The target is a nucleotidyltransferase from Pseudomonadota: MPRRNRSRPDHRRTAIAQEAARLMQEHGLRDFRSAKEKAGLRLQLGDKGALPSNQEVELAMAERNRIFRGDEHEAFLDVMRQQALQVMAELAAFDPRLVGGVLAGTATETSAIELHAFSDTSEALGAALEALGLAARPFEQRLRVRRDRTESFPGYRFQRNDFDFRLTVFPERGRGNAPLSAIDSRPTRRATARDVAALLAQRLPTST

The starting binder is a nanobody, numbered sequentially along its chain rather than by an antibody scheme: EVQLVESGGGLVQAGGSLRLSCVASGIDASMDDAAWYRQPPGNERDWVATILPRRTLYADSVKGRFTVSRDNAKNTLYLQMNSLEPEDTATYYCWDYKRMIWGQGTLVTVSS

Backbone model:
Amino acid sequence: MPRRNRSRPDHRRTAIAQEAARLMQEHGLRDFRSAKEKAGLRLQLGDKGALPSNQEVELAMAERNRIFRGDEHEAFLDVMRQQALQVMAELAAFDPRLVGGVLAGTATETSAIELHAFSDTSEALGAALEALGLAARPFEQRLRVRRDRTESFPGYRFQRNDFDFRLTVFPERGRGNAPLSAIDSRPTRRATARDVAALLAQRLPTST
Amino acid sequence: EVQLVESGGGLVQAGGSLRLSCVASGIDASMDDAAWYRQPPGNERDWVATILPRRTLYADSVKGRFTVSRDNAKNTLYLQMNSLEPEDTATYYCWDYKRMIWGQGTLVTVSS
Repeated sequence: MPRRNRSRPDHRRTAIAQEAARLMQEHGLRDFRSAKEKAGLRLQLGDKGALPSNQEVELAMAERNRIFRGDEHEAFLDVMRQQALQVMAELAAFDPRLVGGVLAGTATETSAIELHAFSDTSEALGAALEALGLAARPFEQRLRVRRDRTESFPGYRFQRNDFDFRLTVFPERGRGNAPLSAIDSRPTRRATARDVAALLAQRLPTST
Repeated sequence: EVQLVESGGGLVQAGGSLRLSCVASGIDASMDDAAWYRQPPGNERDWVATILPRRTLYADSVKGRFTVSRDNAKNTLYLQMNSLEPEDTATYYCWDYKRMIWGQGTLVTVSS
């Protein structure tokens, strides 16, 4: 028998997190559970201890971006954030917020730019997108609003300047009650246009 | 210190073509992560195209008409502009993402 390396469970969990991150970033898997389960099977570790948390997978995605994508990732993220900011300015009446991997720095070339916007009718957002010349397709997204409660929210998918957007519409009265993050079950981080502009100001000065 | 110098701008009739160049000079002047922007008269600077090692991205307004490329041996970024329209009139700038510096700009005027 080869000498057994007595690894801690966290080393195996880390290996699964790294592989799940690779699958999500390279193959476009959007579901953390599916990526973690597939990673466990591919590494032949799926039945040998606890799976990593979604937060551990997100940290692994960020680490992969830093190690393997470096300056290219930074440039790509700048472009995505700049495109997000432009759309957010055009939709200012709806108080849009940047969320997801573009905000967190975990986005890749397969990621959509994810926005939240506020309106008591989703049709108002649809009309605004049409007025901008965007071919928006409606969708519904199920999001956790409480630990044990999921609700469906309307939204729009569209493309601009080589980037896919997913915009989810929320009631104005619920503005302070962000849905729970799939990553850590805390309220989803939402960045205003001013917050996004501040991020870009450190890296890509606008014309003045 | 690296400097970026654009050239190749000028006056052209609608439907015409131009090729812009952006030369990076100085020590370690490679342009792996670079972009073209343009600033129409009286307007803000707009993104045109970005070139990365594994991906090239274009604004919808120029897709199919403009091509960004580079020659690493010459530390030069190119923008081939075909089927020019009066709306393409602008000062064109190159941008280096790694060094966060702009070139000085080159004026393109497209007459109808």

The site centres on a target helix where nonpolar Ala75, Phe76 and Val79 lie beside acidic Asp71, Glu72 and Asp78. Target loops around Glu109, Asn161 and Leu204 complete it. All structures and binding outcomes here are computed predictions, and none comes from an assay.

Each mutant is made from and compared with the working design, the best so far, which is initially the starting nanobody. Residues belong to the binder unless marked as the target's.

## Mutant 1

Problem: What does Asp33Arg + Arg54Asn, spanning CDR1 and CDR2, do?

Solution: The mutant is predicted to bind far worse. Asp33 ordinarily hydrogen-bonds to the backbone of target Glu72, while Arg54 forms a salt bridge with its side chain. The mutant cannot be placed reliably on the target, and neither change can be blamed alone.

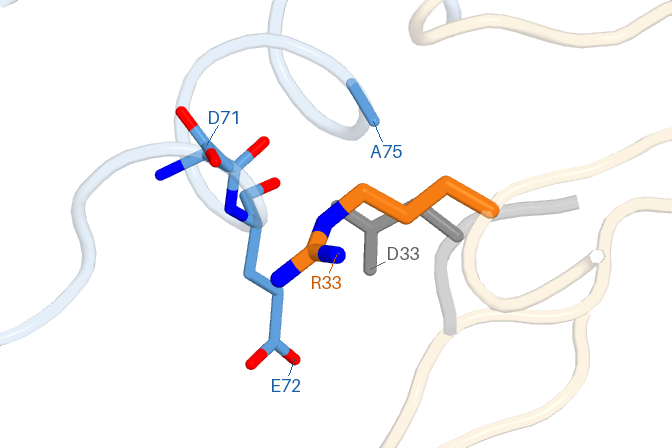
Asp33Arg near target Asp71, Glu72 and Ala75, with the old side chain gray, the new one orange and target residues blue. The close-ups each come from a single predicted structure, whose polar contacts are dashed; the text follows the consensus of the predictions, so the two can differ.

## Mutant 2

Problem: How does Pro53Leu + Tyr97Glu, in CDR2 and CDR3, fare?

Solution: Predicted binding is far worse, with no dependable model of the complex. In the working design, Pro53 rests against target Glu72, and Tyr97 covers target Ala75, Asp78 and Val79. Glutamate may be repelled by target Asp78, though the leucine could also contribute.

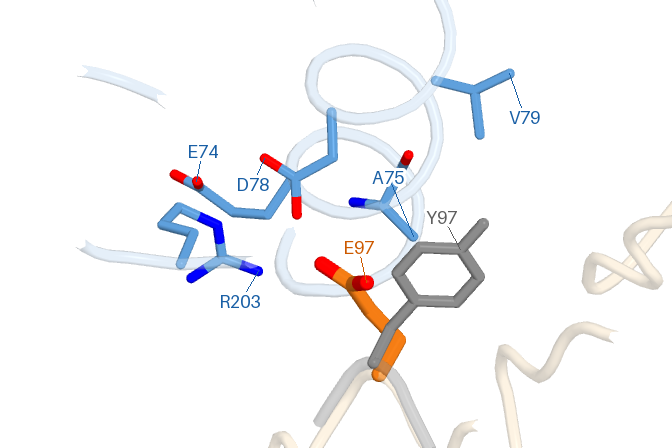
Tyr97Glu, overlaid on the earlier pose, near target Ala75, Asp78 and Val79.

## Mutant 3

Problem: What follows from Pro53Asn + Tyr58Lys, both in CDR2?

Solution: This pair is predicted to bind far worse. It replaces the proline against target Glu72 and a tyrosine whose backbone hydrogen-bonds to target Asp162. Lysine could in principle keep that bond, and without a trustworthy bound structure the cause stays open.

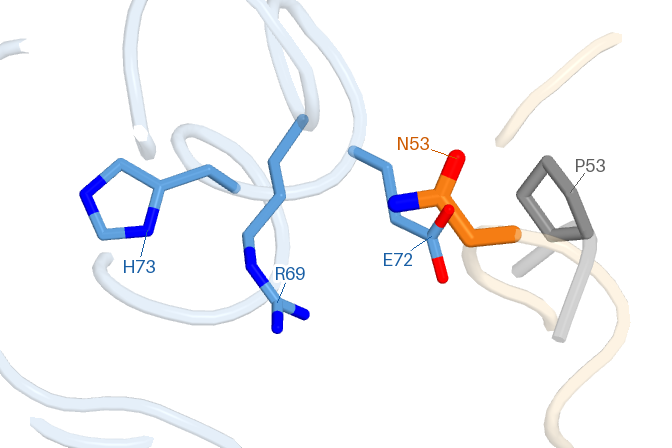
Pro53Asn, overlaid on the earlier pose, near target Arg69, Glu72 and His73.

## Mutant 4

Problem: Lys98Glu reverses a charge in CDR3. What happens?

Solution: Binding is predicted to be far worse, and no convincing complex emerges. Lys98 only grazes target Asp71, but charges act at a distance, so a glutamate is plausibly repelled by this acidic stretch.

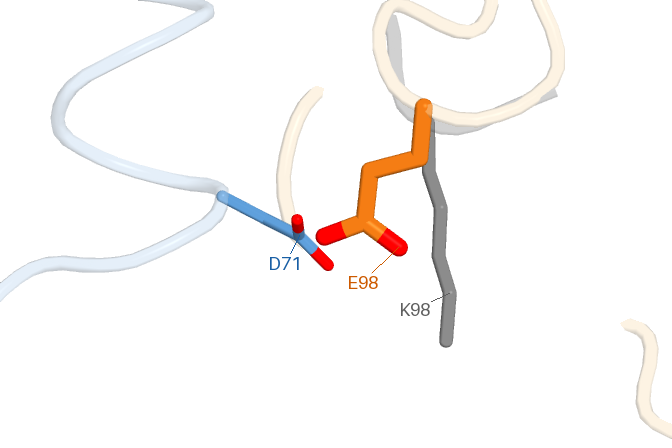
Lys98Glu, overlaid on the earlier pose, near target Asp71.

## Mutant 5

Problem: What is the effect of Ala59Leu + Lys98Gly, in CDR2 and CDR3?

Solution: The mutant is predicted to bind worse. Leu59, like alanine, hardly reaches target Asn161, and Gly98 gives up the faint contact with target Asp71. Tyr97 leaves target Val79, although Trp102 gains a hydrogen bond to the backbone of target Pro205. Lost positive charge or a looser CDR3 may be responsible, but neither change is tested alone.

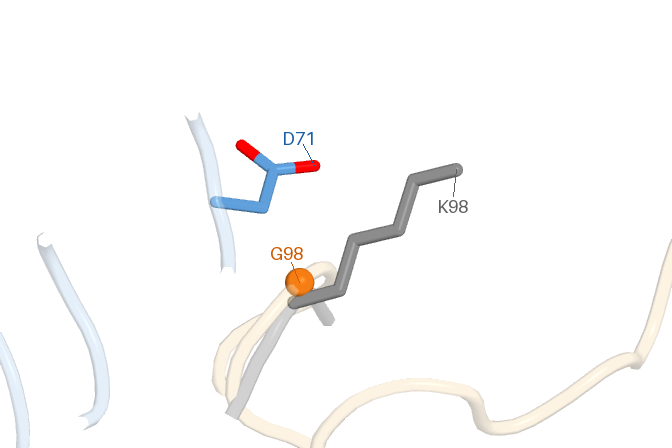
Lys98Gly beside target Asp71.

## Mutant 6

Problem: How does Tyr97Val in CDR3 compare with the working design?

Solution: It is predicted to bind far worse. Tyrosine spans target Ala75, Asp78 and Val79, whereas valine reaches only the alanine. CDR2 also loses hydrogen bonds to target Glu72, Glu109 and Asp162, suggesting that the large ring helps seat the whole binder.

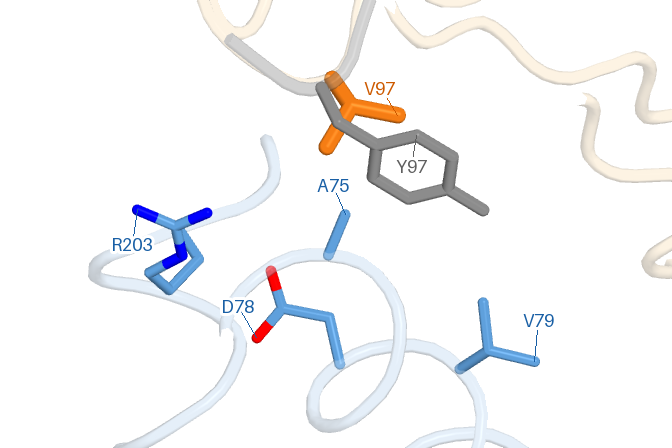
Tyr97Val with target Ala75, Asp78, Val79 and Arg203.

## Mutant 7

Problem: What does Arg54Glu do in CDR2?

Solution: Far worse binding is predicted, with no reliable placement on the target. The change removes the salt bridge to target Glu72 and probably turns attraction into repulsion.

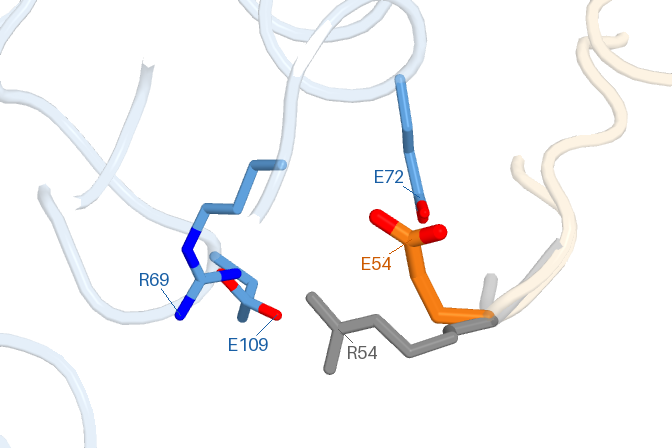
Arg54Glu, overlaid on the earlier pose, near target Arg69, Glu72 and Glu109.

## Mutant 8

Problem: Met100Asn puts an amide in CDR3. What is the result?

Solution: The prediction is worse binding. Both side chains lie against target Arg203, but short, polar asparagine may suit its hydrocarbon stem less well. Farther away, Tyr58 loses its backbone hydrogen bond to target Asp162, and Asp60 comes close to that same negative charge.

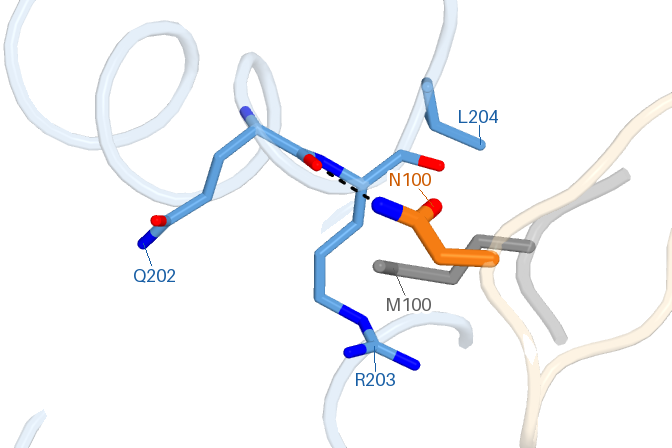
Met100Asn with target Gln202, Arg203 and Leu204.

## Mutant 9

Problem: How does Arg54Tyr in CDR2 fare?

Solution: It is predicted to bind worse. Tyrosine merely brushes target Glu72, without arginine's salt bridge or backbone hydrogen bond, and Tyr58 loses its bond to target Asp162. Charge seems to matter here, since positive arginine beats neutral tyrosine, which costs less than negative glutamate.

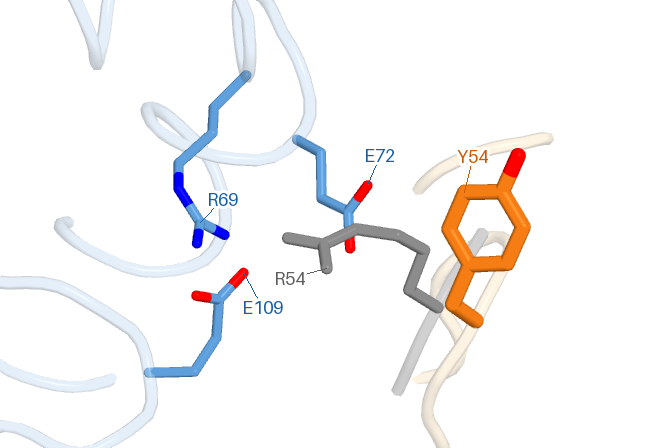
Arg54Tyr with target Arg69, Glu72 and Glu109.

## Mutant 10

Problem: What follows from Leu52Asn in CDR2?

Solution: Predicted binding is far worse, and the bound arrangement becomes uncertain. Leu52 sits against target Glu72 and Phe76. Asparagine is similar in size but polar, so it probably pays for shedding water beside the aromatic ring.

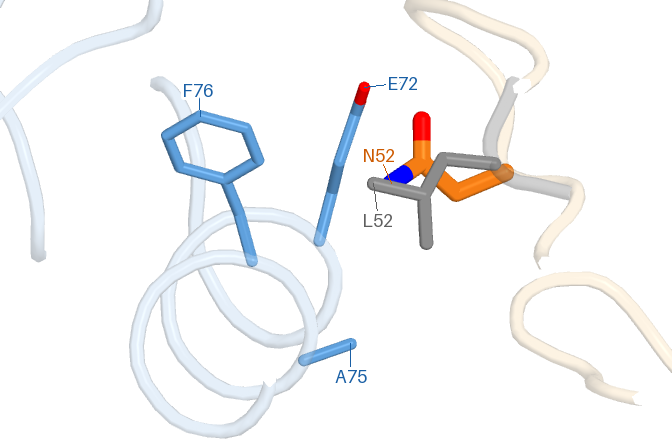
Leu52Asn, overlaid on the earlier pose, near target Glu72, Ala75 and Phe76.

## Mutant 11

Problem: What is the effect of Asp33Val in CDR1?

Solution: The mutant is predicted to bind better and becomes the working design. Valine gives up the hydrogen bond to the target Glu72 backbone but nestles against target Asp71, Glu72 and Ala75. Removing a negative charge beside these acids likely helps. Elsewhere, Trp102 gains a hydrogen bond to the backbone of target Pro205, while Arg54 loses its backbone bond to target Glu72 and Arg55 leaves target Glu109.

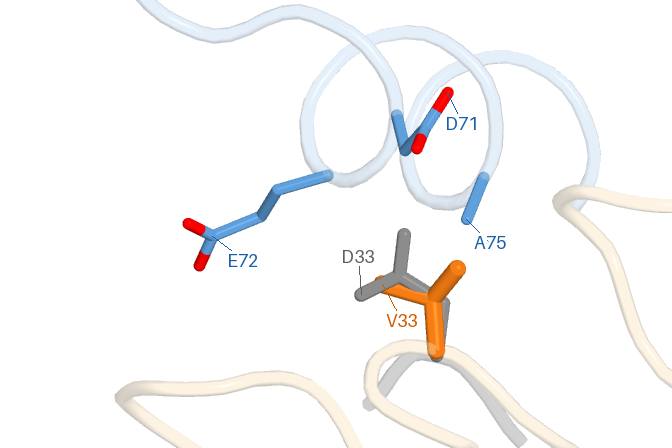
Asp33Val with target Asp71, Glu72 and Ala75.

## Mutant 12

Problem: What does Leu57Asn + Tyr97Arg, in CDR2 and CDR3, do?

Solution: Binding is predicted to be far worse. Asn57 scarcely meets target Phe76, which leucine lies against. Arg97 forms a salt bridge with target Asp78 but approaches positive target Arg203, losing a backbone hydrogen bond to it. Val33 and Trp47 also lose packing, and the new bridge apparently cannot repay these combined costs.

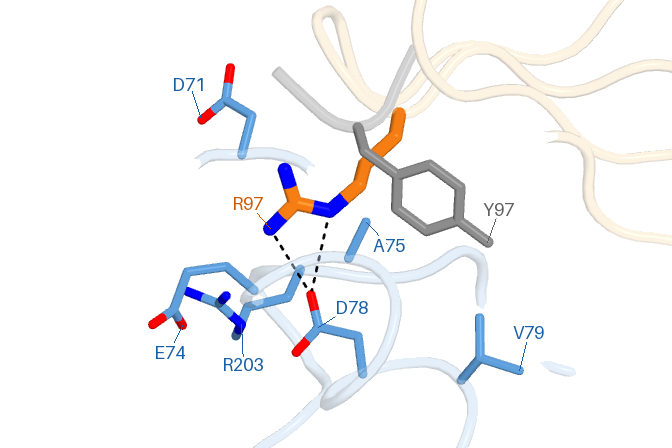
Tyr97Arg with target Glu74, Ala75, Asp78 and Arg203.

## Mutant 13

Problem: How does Leu52Ala in CDR2 compare with the working design?

Solution: Worse binding is predicted. Alanine still touches target Glu72 and Phe76, but Thr50 leaves target Val79, and Arg54 trades its salt bridge for other contacts with target Glu72. Leu57 gains contact with target Phe163. Taken with Leu52Asn, this suggests that position 52 needs both bulk and nonpolar character.

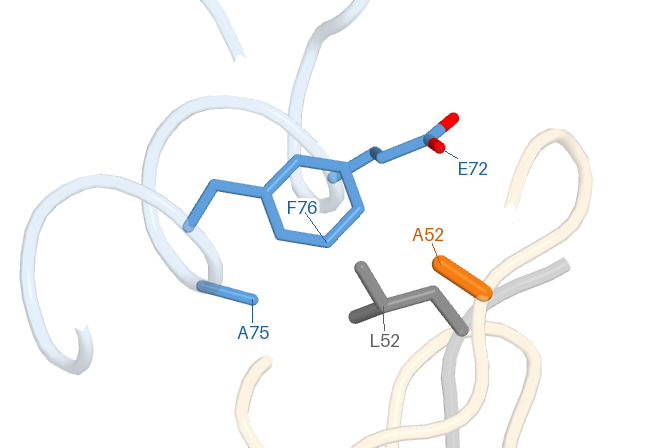
Leu52Ala with target Glu72, Ala75 and Phe76.

## Mutant 14

Problem: Ala59Ser adds a hydroxyl in CDR2. What happens?

Solution: Predicted binding is about the same, and the change is not kept. Either residue only skims target Asn161, so the hydroxyl probably has little to engage.

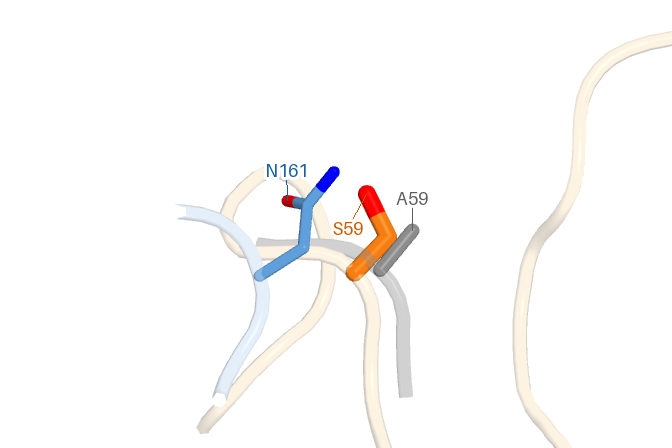
Ala59Ser beside target Asn161.

## Mutant 15

Problem: What follows from Pro53Arg + Leu57Phe, both in CDR2?

Solution: The pair is predicted to bind better, and both changes join the working design. Arg53 adds a salt bridge where proline simply touches target Glu72. Phe57 keeps leucine's contact with target Phe76 and extends to target Asp162 and Phe163. Arg55 gains salt bridges to target Glu72 and Glu109, while Arg54 loses its bridge and Val33 some packing. Charge pairing and aromatic packing are both plausible causes, but their shares cannot be separated.

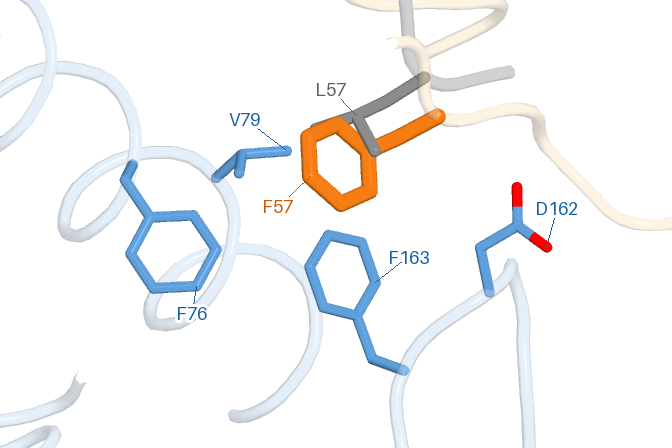
Leu57Phe with target Phe76, Val79, Asp162 and Phe163.

## Mutant 16

Problem: How does Tyr58Ala + Tyr97Phe, in CDR2 and CDR3, fare?

Solution: It is predicted to bind worse. Phe97 retains contact with target Ala75 and Asp78 and adds target Val79. However, Ala58 lacks the backbone hydrogen bond to target Asp162, which Phe57 also leaves. That hints at position 58, although the missing hydroxyl at 97 could matter too.

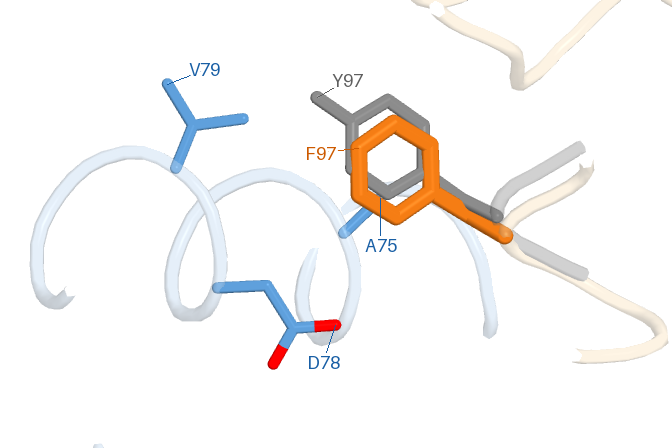
Tyr97Phe with target Ala75, Asp78 and Val79.

## Mutant 17

Problem: What does Met31Leu + Trp95Tyr, in CDR1 and CDR3, do?

Solution: Better binding is predicted, and both changes are kept. Trp95 lies against target Leu204 and Pro205; tyrosine keeps the leucine contact and hydrogen-bonds to the backbone of target Arg203. Tyr37 and Trp102 close in on target Leu204, perhaps because the smaller ring leaves room. Position 31 has no lasting target contact before or after, but an indirect contribution remains possible.

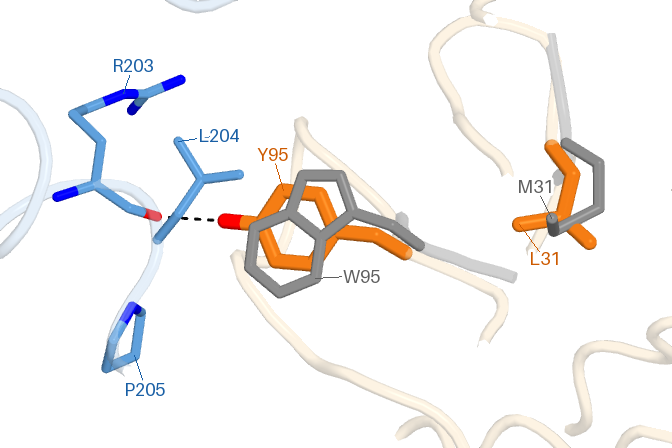
Met31Leu + Trp95Tyr, shown with target Arg203, Leu204 and Pro205.

## What the target wants

The best design carries Met31Leu + Asp33Val + Pro53Arg + Leu57Phe + Trp95Tyr and is predicted to bind far better than the start, in a confidently modelled complex.

Its sequence is: EVQLVESGGGLVQAGGSLRLSCVASGIDASLDVAAWYRQPPGNERDWVATILRRRTFYADSVKGRFTVSRDNAKNTLYLQMNSLEPEDTATYYCYDYKRMIWGQGTLVTVSS

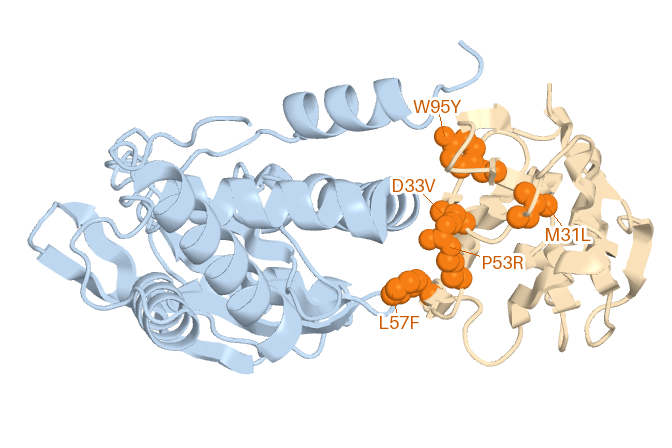
The whole final complex, with the target pale blue, the binder pale orange and side chains that differ from the start as orange spheres.

The predictions favor large nonpolar or aromatic side chains over the target helix: Leu52 and Phe57 against target Phe76, and Tyr97 across target Ala75, Asp78 and Val79. Near target Asp71 and Glu72, they favor neutral Val33 and positive charge, with Arg53 and Arg55 supplying the final salt bridges and Lys98 alongside.

At target Arg203 to Pro205, the favored design combines packing from Met100 with hydrogen bonds from Tyr95 and Trp102 to the target backbone. The framework contributes too, though these positions are never varied: Tyr37 hydrogen-bonds to target Gln82, Trp47 covers target Val79, Asp60 bonds to target Asn161, and Lys63 pairs with target Asp162.

The predictions disfavor acids at 33, 54 and 98, small or polar replacements at 52, and trading Tyr97 or Met100 for a short side chain.